The target is a DUF2087 domain-containing protein from Eubacteriales: MDDREKLQRYLTEDGLLKQYPSKKPLRMLALARIAEHFEMGRKYTEKEVNEIIRGSQTFSDHELIRRELFTYGFLGRLRDGSSYWREKKGVE

The starting binder is a nanobody of 116 residues: EVQLVESGGGLVQAGGSLRLFCAASGFTVSDYLVAWLRQAPGKRREWVALIAESGSTFYADSVKDRFTISRDNAKNTVSLQMNSLKPEDTAIYFCARYSDKEPTLWGQGTQVTVSS

Co-folded model of the target and the binder:
């Protein structure tokens, strides 16, 4: 079964992430989907990153998703967290 | 009796402009994250633009520099100015209110049709 088909169970009818998957391949697809809402070349504050994540999901754990986006290389940031940016992450 | 009502849709030629309105009742629009999404025939509903409580705005790449989301707190509305419209912008456009404590509130949608 294709992992993109499995991911559909974690999305609303309208494509918002309603649940964060437990298995890593599905998490990577979910994070990639959310990362598409960030503009390449734009810098974001942590608050702005949280705002975009809040608009990309229906569950209330944007801090987890922000950390996961950074940990898995979808976003970069300064060490003090004052600026974030979207990374050019390959297909995974 | 909390609701969102979209308006301003219609038929327009490619290259034209439309302004959509999202009127909120029963809550203050500036207290919430509000977004415009769209759904084209045969496709899933897609994120278009977002305005945060702070007034920060964010856009999908496909509409960046053509669409502008804004909020009028006196009228309790969020609007979407759409310029340089393309046939691929044809969709039902929805506004949505996001909350971390309540289910997402959706409007009924307004049709935008862009003819070539």
């Amino acid at each position: 079964m294709d992992d993109r088909e499995k991911l559909q169970r974690y999305l609303t009818e309208d494509g918002l992430l309603k649940q964060y998957p437990s298995k890593k391949p599905l998490r990577m697809l979910a994070l990639a989907r959310i990362a598409e809402h960030f503009e390449m070349g734009r810098k974001y504050t942590e608050k702005e990153v949280n705002e975009i994540i809040r608009g990309s999901q229906t569950f209330s754990d944007h801090e987890l998703i922000r950390r996961e986006l950074f940990t898995y290389g979808f976003l970069g940031r300064l060490r003090d967290g004052s600026s974030y940016w979207r990374e050019k992450k390959g297909v995974e | 009796e909390v609701q969102l009502v979209e308006s301003g849709g219609g038929l327009v030629q490619a290259g034209g402009s439309l302004r959509l309105f999202c009127a909120a009742s029963g809550f203050t629009v500036s207290d919430y994250l509000v977004a415009w999404l769209r759904q084209a025939p045969g496709k899933r509903r897609e994120w278009v633009a977002l305005i945060a409580e702070s007034g920060s705005t964010f856009y999908a790449d496909s509409v960046k520099d053509r669409f502008t989301i804004s909020r009028d707190n006196a009228k309790n509305t969020v609007s979407l100015q759409m310029n340089s419209l393309k046939p691929e912008d044809t969709a039902i456009y929805f506004c949505a209110r996001y909350s971390d404590k309540e289910p997402t509130l959706w409007g009924q949608g307004t049709q935008v049709t862009v003819s070539s």

Numbering runs sequentially along each chain. The nanobody sits against a patch of target helices and loops. Its CDR2 meets the helix carrying target Glu48, Glu51, Ile52 and Arg54, and binder Phe58 lies against several of these and target Arg42 and Tyr44. CDR3 reaches target Leu16 and Gly55, while framework residues touch target Asp14, His37 and Glu39.

Each mutant is compared with the parent, meaning the best design so far. All the structures and effects described here are model predictions, and none has been tested experimentally.

The predicted affinity of the T57G mutant comes out behind the parent's. Binder Thr57, in CDR2, hydrogen-bonds through its backbone to target Arg42, and the mutant has no reliable pose. Glycine keeps the backbone atoms needed for that bond, so the likely cost is extra flexibility in the strand that presents them.

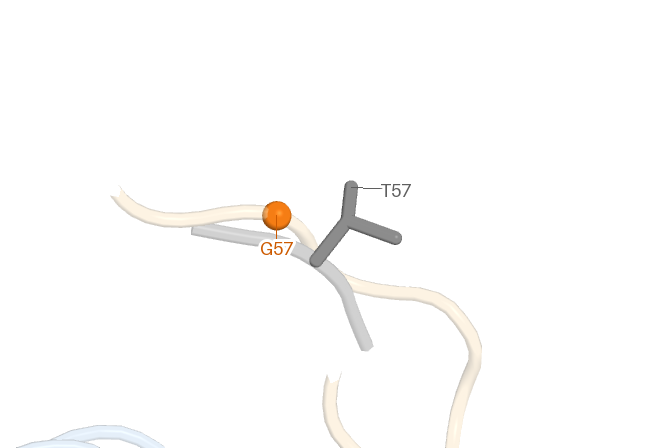
T57G, with the old side chain in gray and the new in orange; target residues, blue in these close-ups, are too distant to appear here. Each close-up shows one of several predicted models, with close polar atoms joined by dashes; the discussion ignores those that don't recur across predictions.

E53W+Y59D+Y98Q is predicted to be a far worse binder. In the parent, binder Glu53 forms a salt bridge with target Arg54, Tyr59 grazes target His37, and Tyr98 rests on target Leu16 and Gly55. The swaps remove a charge pair and two tyrosine rings, and the model can no longer place the binder with confidence. The blame cannot be divided among them.

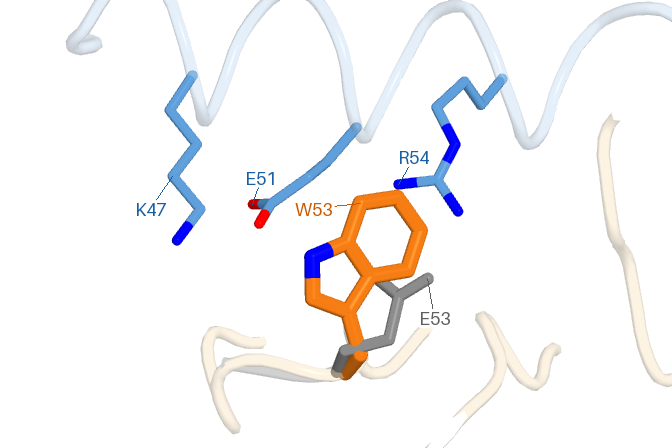
E53W in the mutant laid onto the parent's pose, with target Lys47, Glu51 and Arg54.

The model says L50R+T57E+D100Y greatly weakens the interface. Binder Leu50 lightly touches target Glu51, Ile52 and Gly55, Thr57 bonds to target Arg42, and Asp100 in CDR3 just reaches target Ser60. No dependable pose emerges for the mutant. New charges in CDR2 or the added bulk in CDR3 could be responsible, but no swap is isolated.

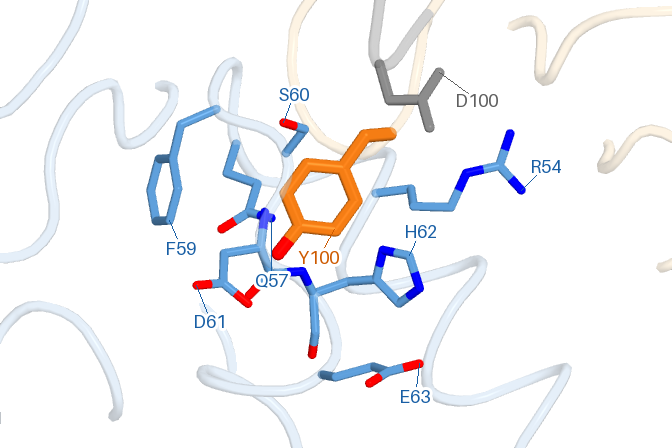
D100Y in the mutant laid onto the parent's pose, with target residues including Arg54, Gln57 and Ser60.

In mutant S56N, predicted binding is enhanced. Binder Ser56 in CDR2 only brushes target Glu48 and Glu51, whereas asparagine packs against Glu51 and hydrogen-bonds to it. The longer amide plausibly delivers a donor to a carboxylate that serine cannot comfortably reach. Binder Leu50 also settles onto target Gly55, and although Leu33 loses contact with target Glu51, binder Glu53 no longer sits close to that like charge. This mutant becomes the parent.

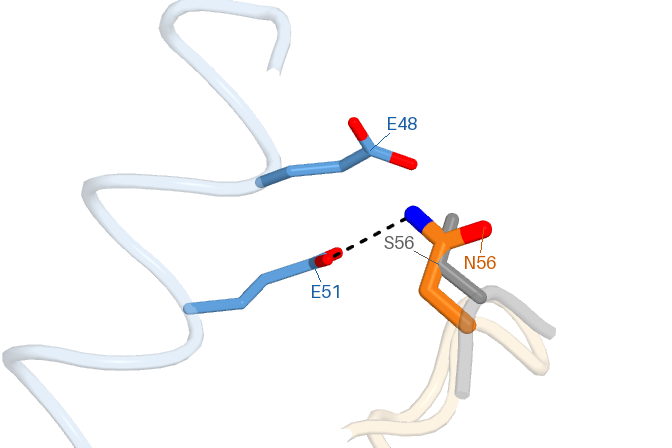
S56N beside target Glu48 and Glu51.

Set against this new parent, Y59N comes out ahead in predicted affinity. Binder Tyr59, at the end of CDR2, makes only glancing contact with target His37 and Glu39. Asparagine packs on Glu39, and nearby binder Asp61 now meets target Glu39 and Met40, hydrogen-bonding to the Met40 backbone. The smaller polar side chain may let this edge of the nanobody seat more closely. Y59N is carried forward alongside S56N.

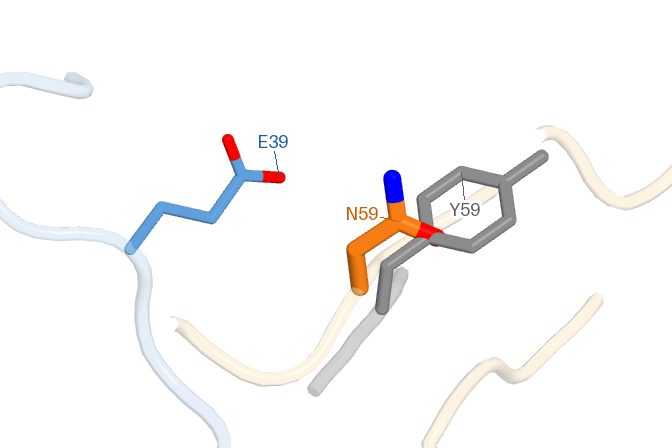
Y59N beside target Glu39.

N56G gives a much poorer binder in the prediction. Glycine cannot make binder Asn56's hydrogen bond to target Glu51 and has no steady contact of its own. Binder Ser54 also loses its bond to Glu51, and Trp47 and Leu50 let go of target Gly55. New CDR3 contacts with target Gly55, Thr58 and Ser60 do not compensate, which suggests that the grip on Glu51 positions the surrounding interface.

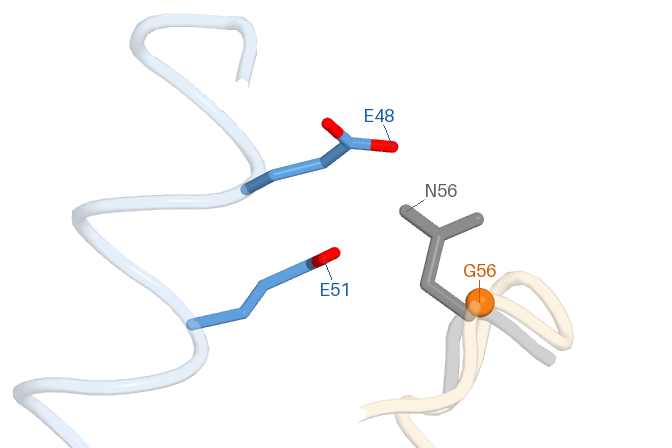
N56G with target Glu48 and Glu51.

According to the model, L33Q weakens the interface severely. Binder Leu33, in CDR1, packs against target Arg54, and with glutamine the pose becomes uncertain. Arginine has a hydrocarbon stem beneath its charged tip, and leucine probably suits that surface better than a polar amide does.

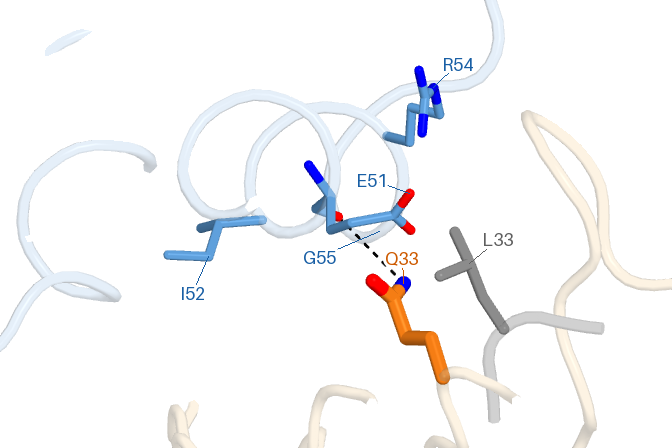
L33Q with target Glu51, Ile52, Arg54 and Gly55.

For mutant E53F, predicted binding is sharply diminished. Phenylalanine cannot replace the salt bridge from binder Glu53 to target Arg54, and no convincing pose is found. Aromatic rings can stack on arginine, but this single swap suggests that the negative charge is worth more here.

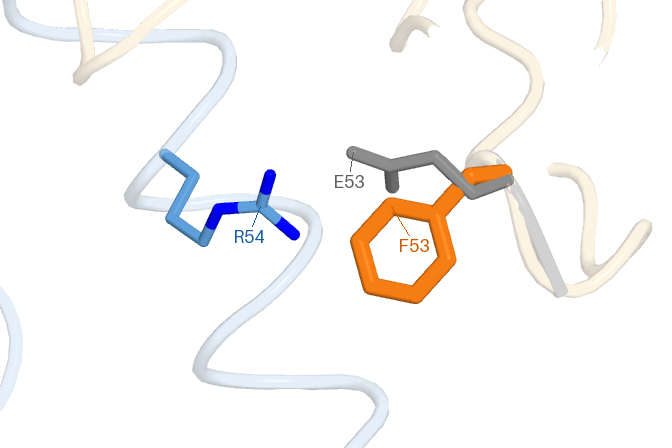
E53F laid onto the parent's pose, beside target Arg54.

The computed affinity of S54G falls far behind the parent's. Binder Ser54 in CDR2 hydrogen-bonds to target Glu51, while glycine makes no lasting contact. Binder Asp61 also loses its packing on target Met40, though CDR3 picks up contacts with target Leu16, Thr58 and Ser60. As at position 56, losing a donor to Glu51 appears to outweigh gains elsewhere, and added loop flexibility may contribute.

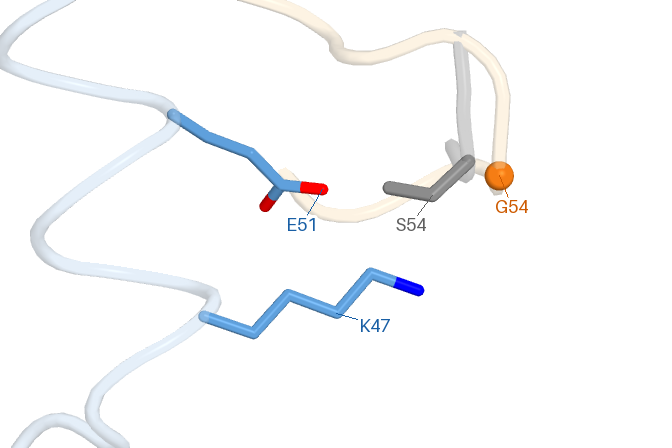
S54G with target Lys47 and Glu51.

L33I is expected to be a far worse binder. Isoleucine still packs on target Arg54, as leucine does, so that contact alone does not explain the drop. The losses lie elsewhere: binder Trp47's hydrogen bond to the target Gly55 backbone, Leu50's packing on Gly55, and Asp61's packing on target Met40. Branching closer to the backbone may shift how the nanobody sits, making shape important as well as hydrophobicity.

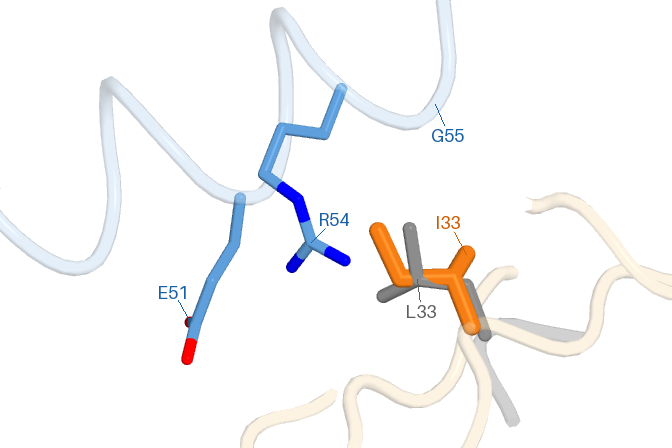
L33I with target Glu51, Arg54 and Gly55.

The model has N59S weakening the interface considerably. Binder Asn59 packs on target Glu39, but the shorter serine only skims Glu39 and His37, and binder Trp47 loses its bond to the target Gly55 backbone. Being smaller than tyrosine is evidently not enough, and asparagine's particular length or amide group seems to matter.

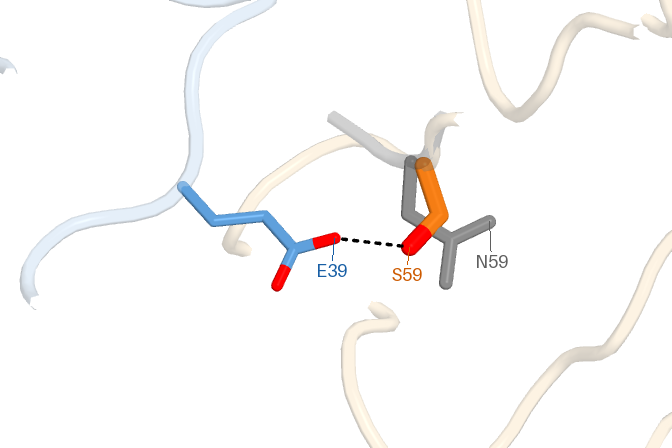
N59S beside target Glu39.

With V34I+Y98M+P103Y, modelled binding is enhanced. Binder position 34 in CDR1 has no steady target contact before or after. In CDR3, Met98 keeps the old tyrosine's contact with target Gly55 but gives up Leu16. Tyr103, replacing a proline with no stable contact, packs on both and hydrogen-bonds to the Gly55 backbone. Glycine leaves its backbone exposed, which suits a ring that can both cover it and bond to it.

Elsewhere, binder Arg44 gains packing on target Glu13 and Gly15, and the Trp47 backbone bonds to target His37, while the Leu50 and Asp61 packing on target Gly55 and Met40 lapses. Tyr103 is an appealing explanation, but the gain belongs to the three swaps together, and all pass into the new parent.

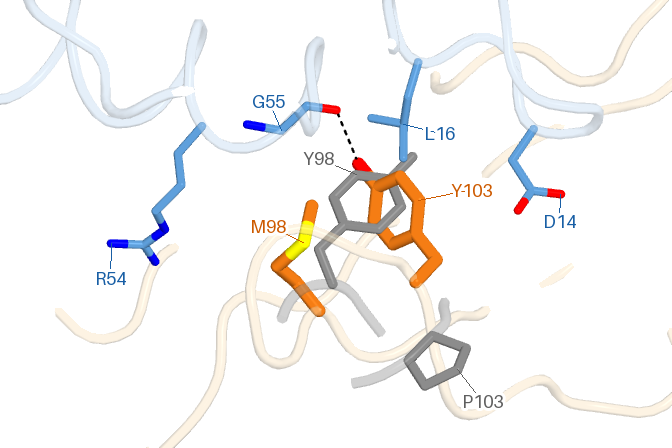
Y98M and P103Y with target Asp14, Leu16, Arg54 and Gly55.

M98D trails this parent by a wide margin in predicted affinity. Binder Met98 lies against target Gly55, and with aspartate the model finds no trustworthy pose. A short, charged side chain would pay to shed its water here and offer little nonpolar surface in return.

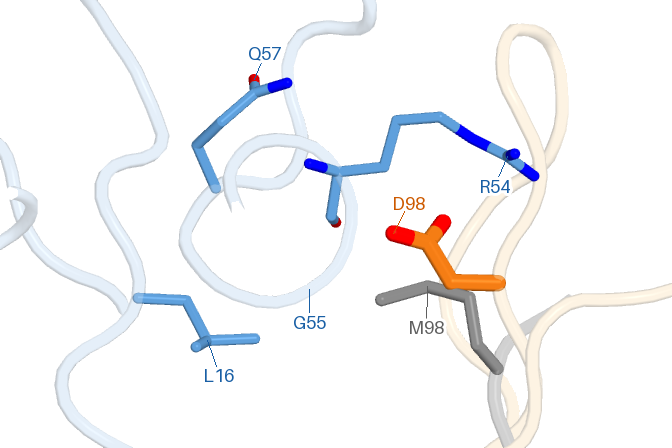
M98D with target Leu16, Arg54, Gly55 and Gln57.

L50K is a much worse binder by the model's estimate. Binder Leu50 has only faint contact with target Glu51, Ile52 and Gly55, yet lysine leaves the complex without a settled pose. Glu51 might look like a partner for it, but the cost of burying a charge probably dominates. L50R also featured in a losing combination.

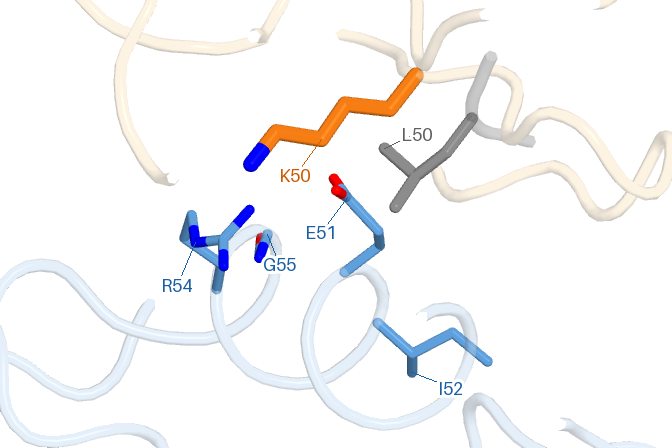
L50K with target Glu51, Ile52, Arg54 and Gly55.

The model predicts that N56H badly weakens the interface. Binder Asn56 hydrogen-bonds to target Glu51, and the histidine mutant cannot be placed reliably. Histidine can also donate a hydrogen bond, but its ring may be too bulky or wrongly angled. Asparagine now outranks serine, glycine and histidine here.

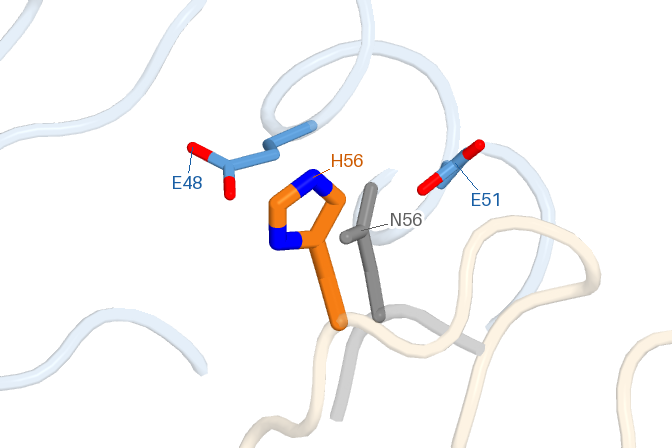
N56H beside target Glu48 and Glu51.

In mutant L33S, computed binding is greatly diminished. Binder Leu33 rests on target Arg54, and serine yields no well-defined pose. Being small and polar, it presumably leaves the space against the arginine unfilled.

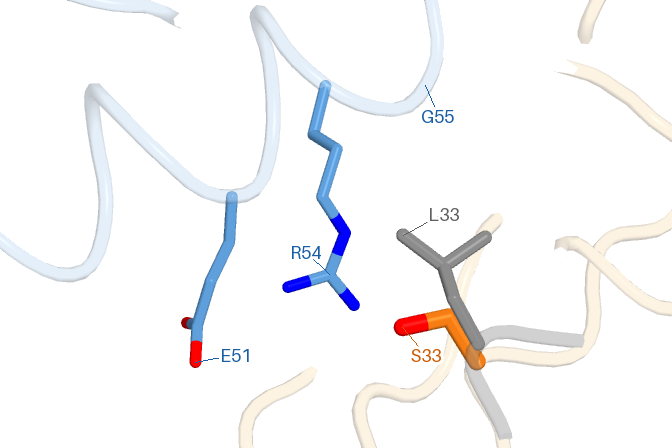
L33S laid onto the parent's pose, with target Glu51, Arg54 and Gly55.

The predicted affinity of N59Y, which restores the starting residue, comes out far behind. In this background, asparagine and tyrosine both merely graze target His37 and Glu39, so their own contacts do not explain the gap. Binder Asn56 gains packing on target Glu48, but Arg44 loses target Leu11 and Glu13, and the Trp47 backbone loses its bond to His37. Position 59 may act mainly through how the framework seats.

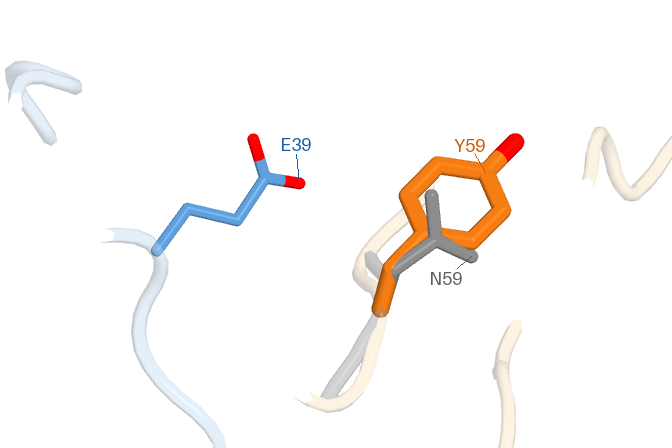
N59Y beside target Glu39.

M98Y, another return to a starting residue, is predicted to be a worse binder. Where binder Met98 packs on target Gly55, tyrosine packs on Arg54 as well and hydrogen-bonds to the backbones of Arg54 and Gln57. However, binder Trp47 loses its bond to the Gly55 backbone. More local contacts need not improve the whole interface, and with Tyr103 present, flexible methionine may simply fit better than another ring.

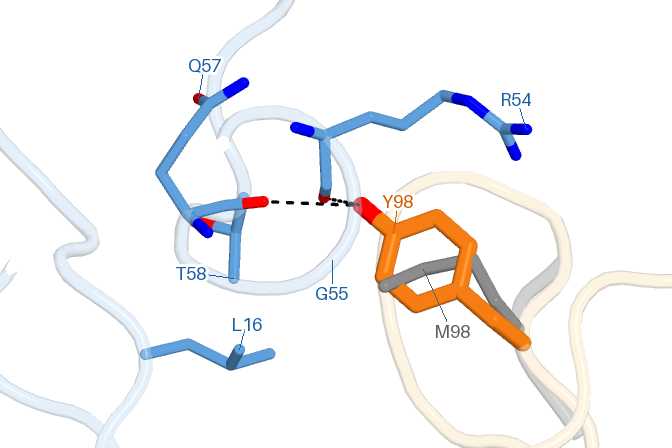
M98Y with target Leu16, Arg54, Gly55, Gln57 and Thr58.

The model says L33K weakens the interface drastically. The swap replaces binder Leu33's nonpolar contact with a positive charge beside target Arg54, and no firm pose results. Repulsion is plausible, though the losses with glutamine, serine and isoleucine point to a broader need for leucine's shape.

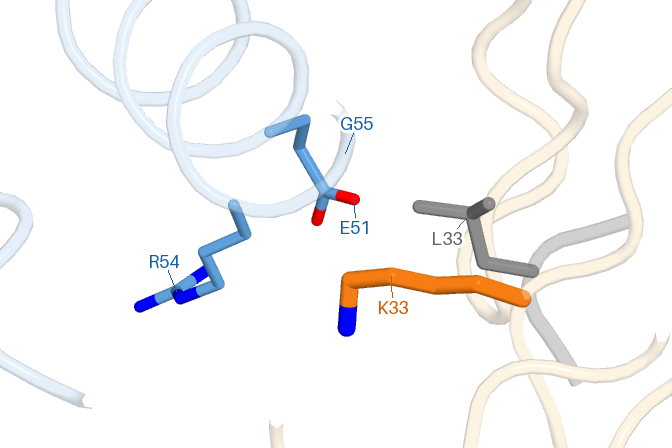
L33K with target Glu51, Arg54 and Gly55.

The best design overall carries V34I+S56N+Y59N+Y98M+P103Y. It is predicted to bind far better than the start, and its interface is modelled with confidence.

Its sequence is: EVQLVESGGGLVQAGGSLRLFCAASGFTVSDYLIAWLRQAPGKRREWVALIAESGNTFNADSVKDRFTISRDNAKNTVSLQMNSLKPEDTAIYFCARMSDKEYTLWGQGTQVTVSS

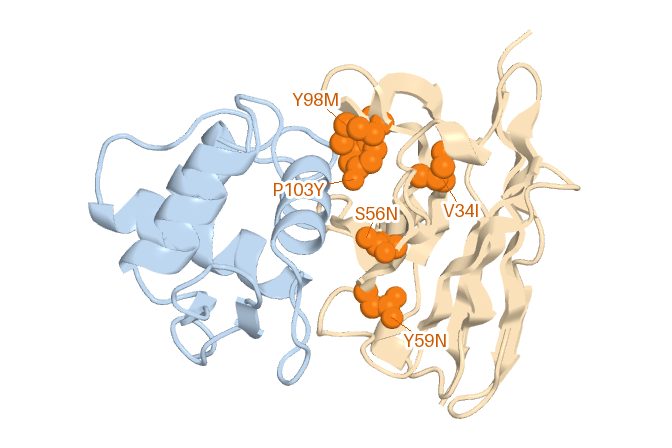
The final complex, with the target in pale blue, the binder in pale orange and the side chains that differ from the start as orange spheres.

The predictions favor a binder that holds target Glu51 and Arg54 precisely. Glu51 wants compact, neutral hydrogen-bond donors, supplied by binder Ser54 and Asn56. Arg54 wants an acidic partner at binder position 53 and leucine at 33, where even isoleucine fares poorly. Around target Leu16 and Gly55, the favored arrangement is flexible, nonpolar Met98 with aromatic Tyr103, though Tyr103 and Ile34 are never tested alone. Binder Leu50 and Thr57 are best kept, and position 59 prefers asparagine to tyrosine or serine.

The rest of the modelled interface rests on binder residues that are never swapped, so their preferences are unknown. Phe58 packs across target Arg42, Tyr44, Glu48, Glu51 and Ile52, and Trp47 engages target His37, Ile52, Gly55 and Ser56. Arg44 and Arg45 hold the target loop around Asp14, and Asp61 forms a salt bridge with target Arg86.

The predictions argue against glycine at binder positions 54, 56 and 57, lysine at 33 or 50, aspartate at 98, and a bulky ring at 53, 56 or 59. They favor side chains that fit closely while preserving the contacts around them, especially the bond from binder Trp47 to the target Gly55 backbone, which disappears in several weaker mutants.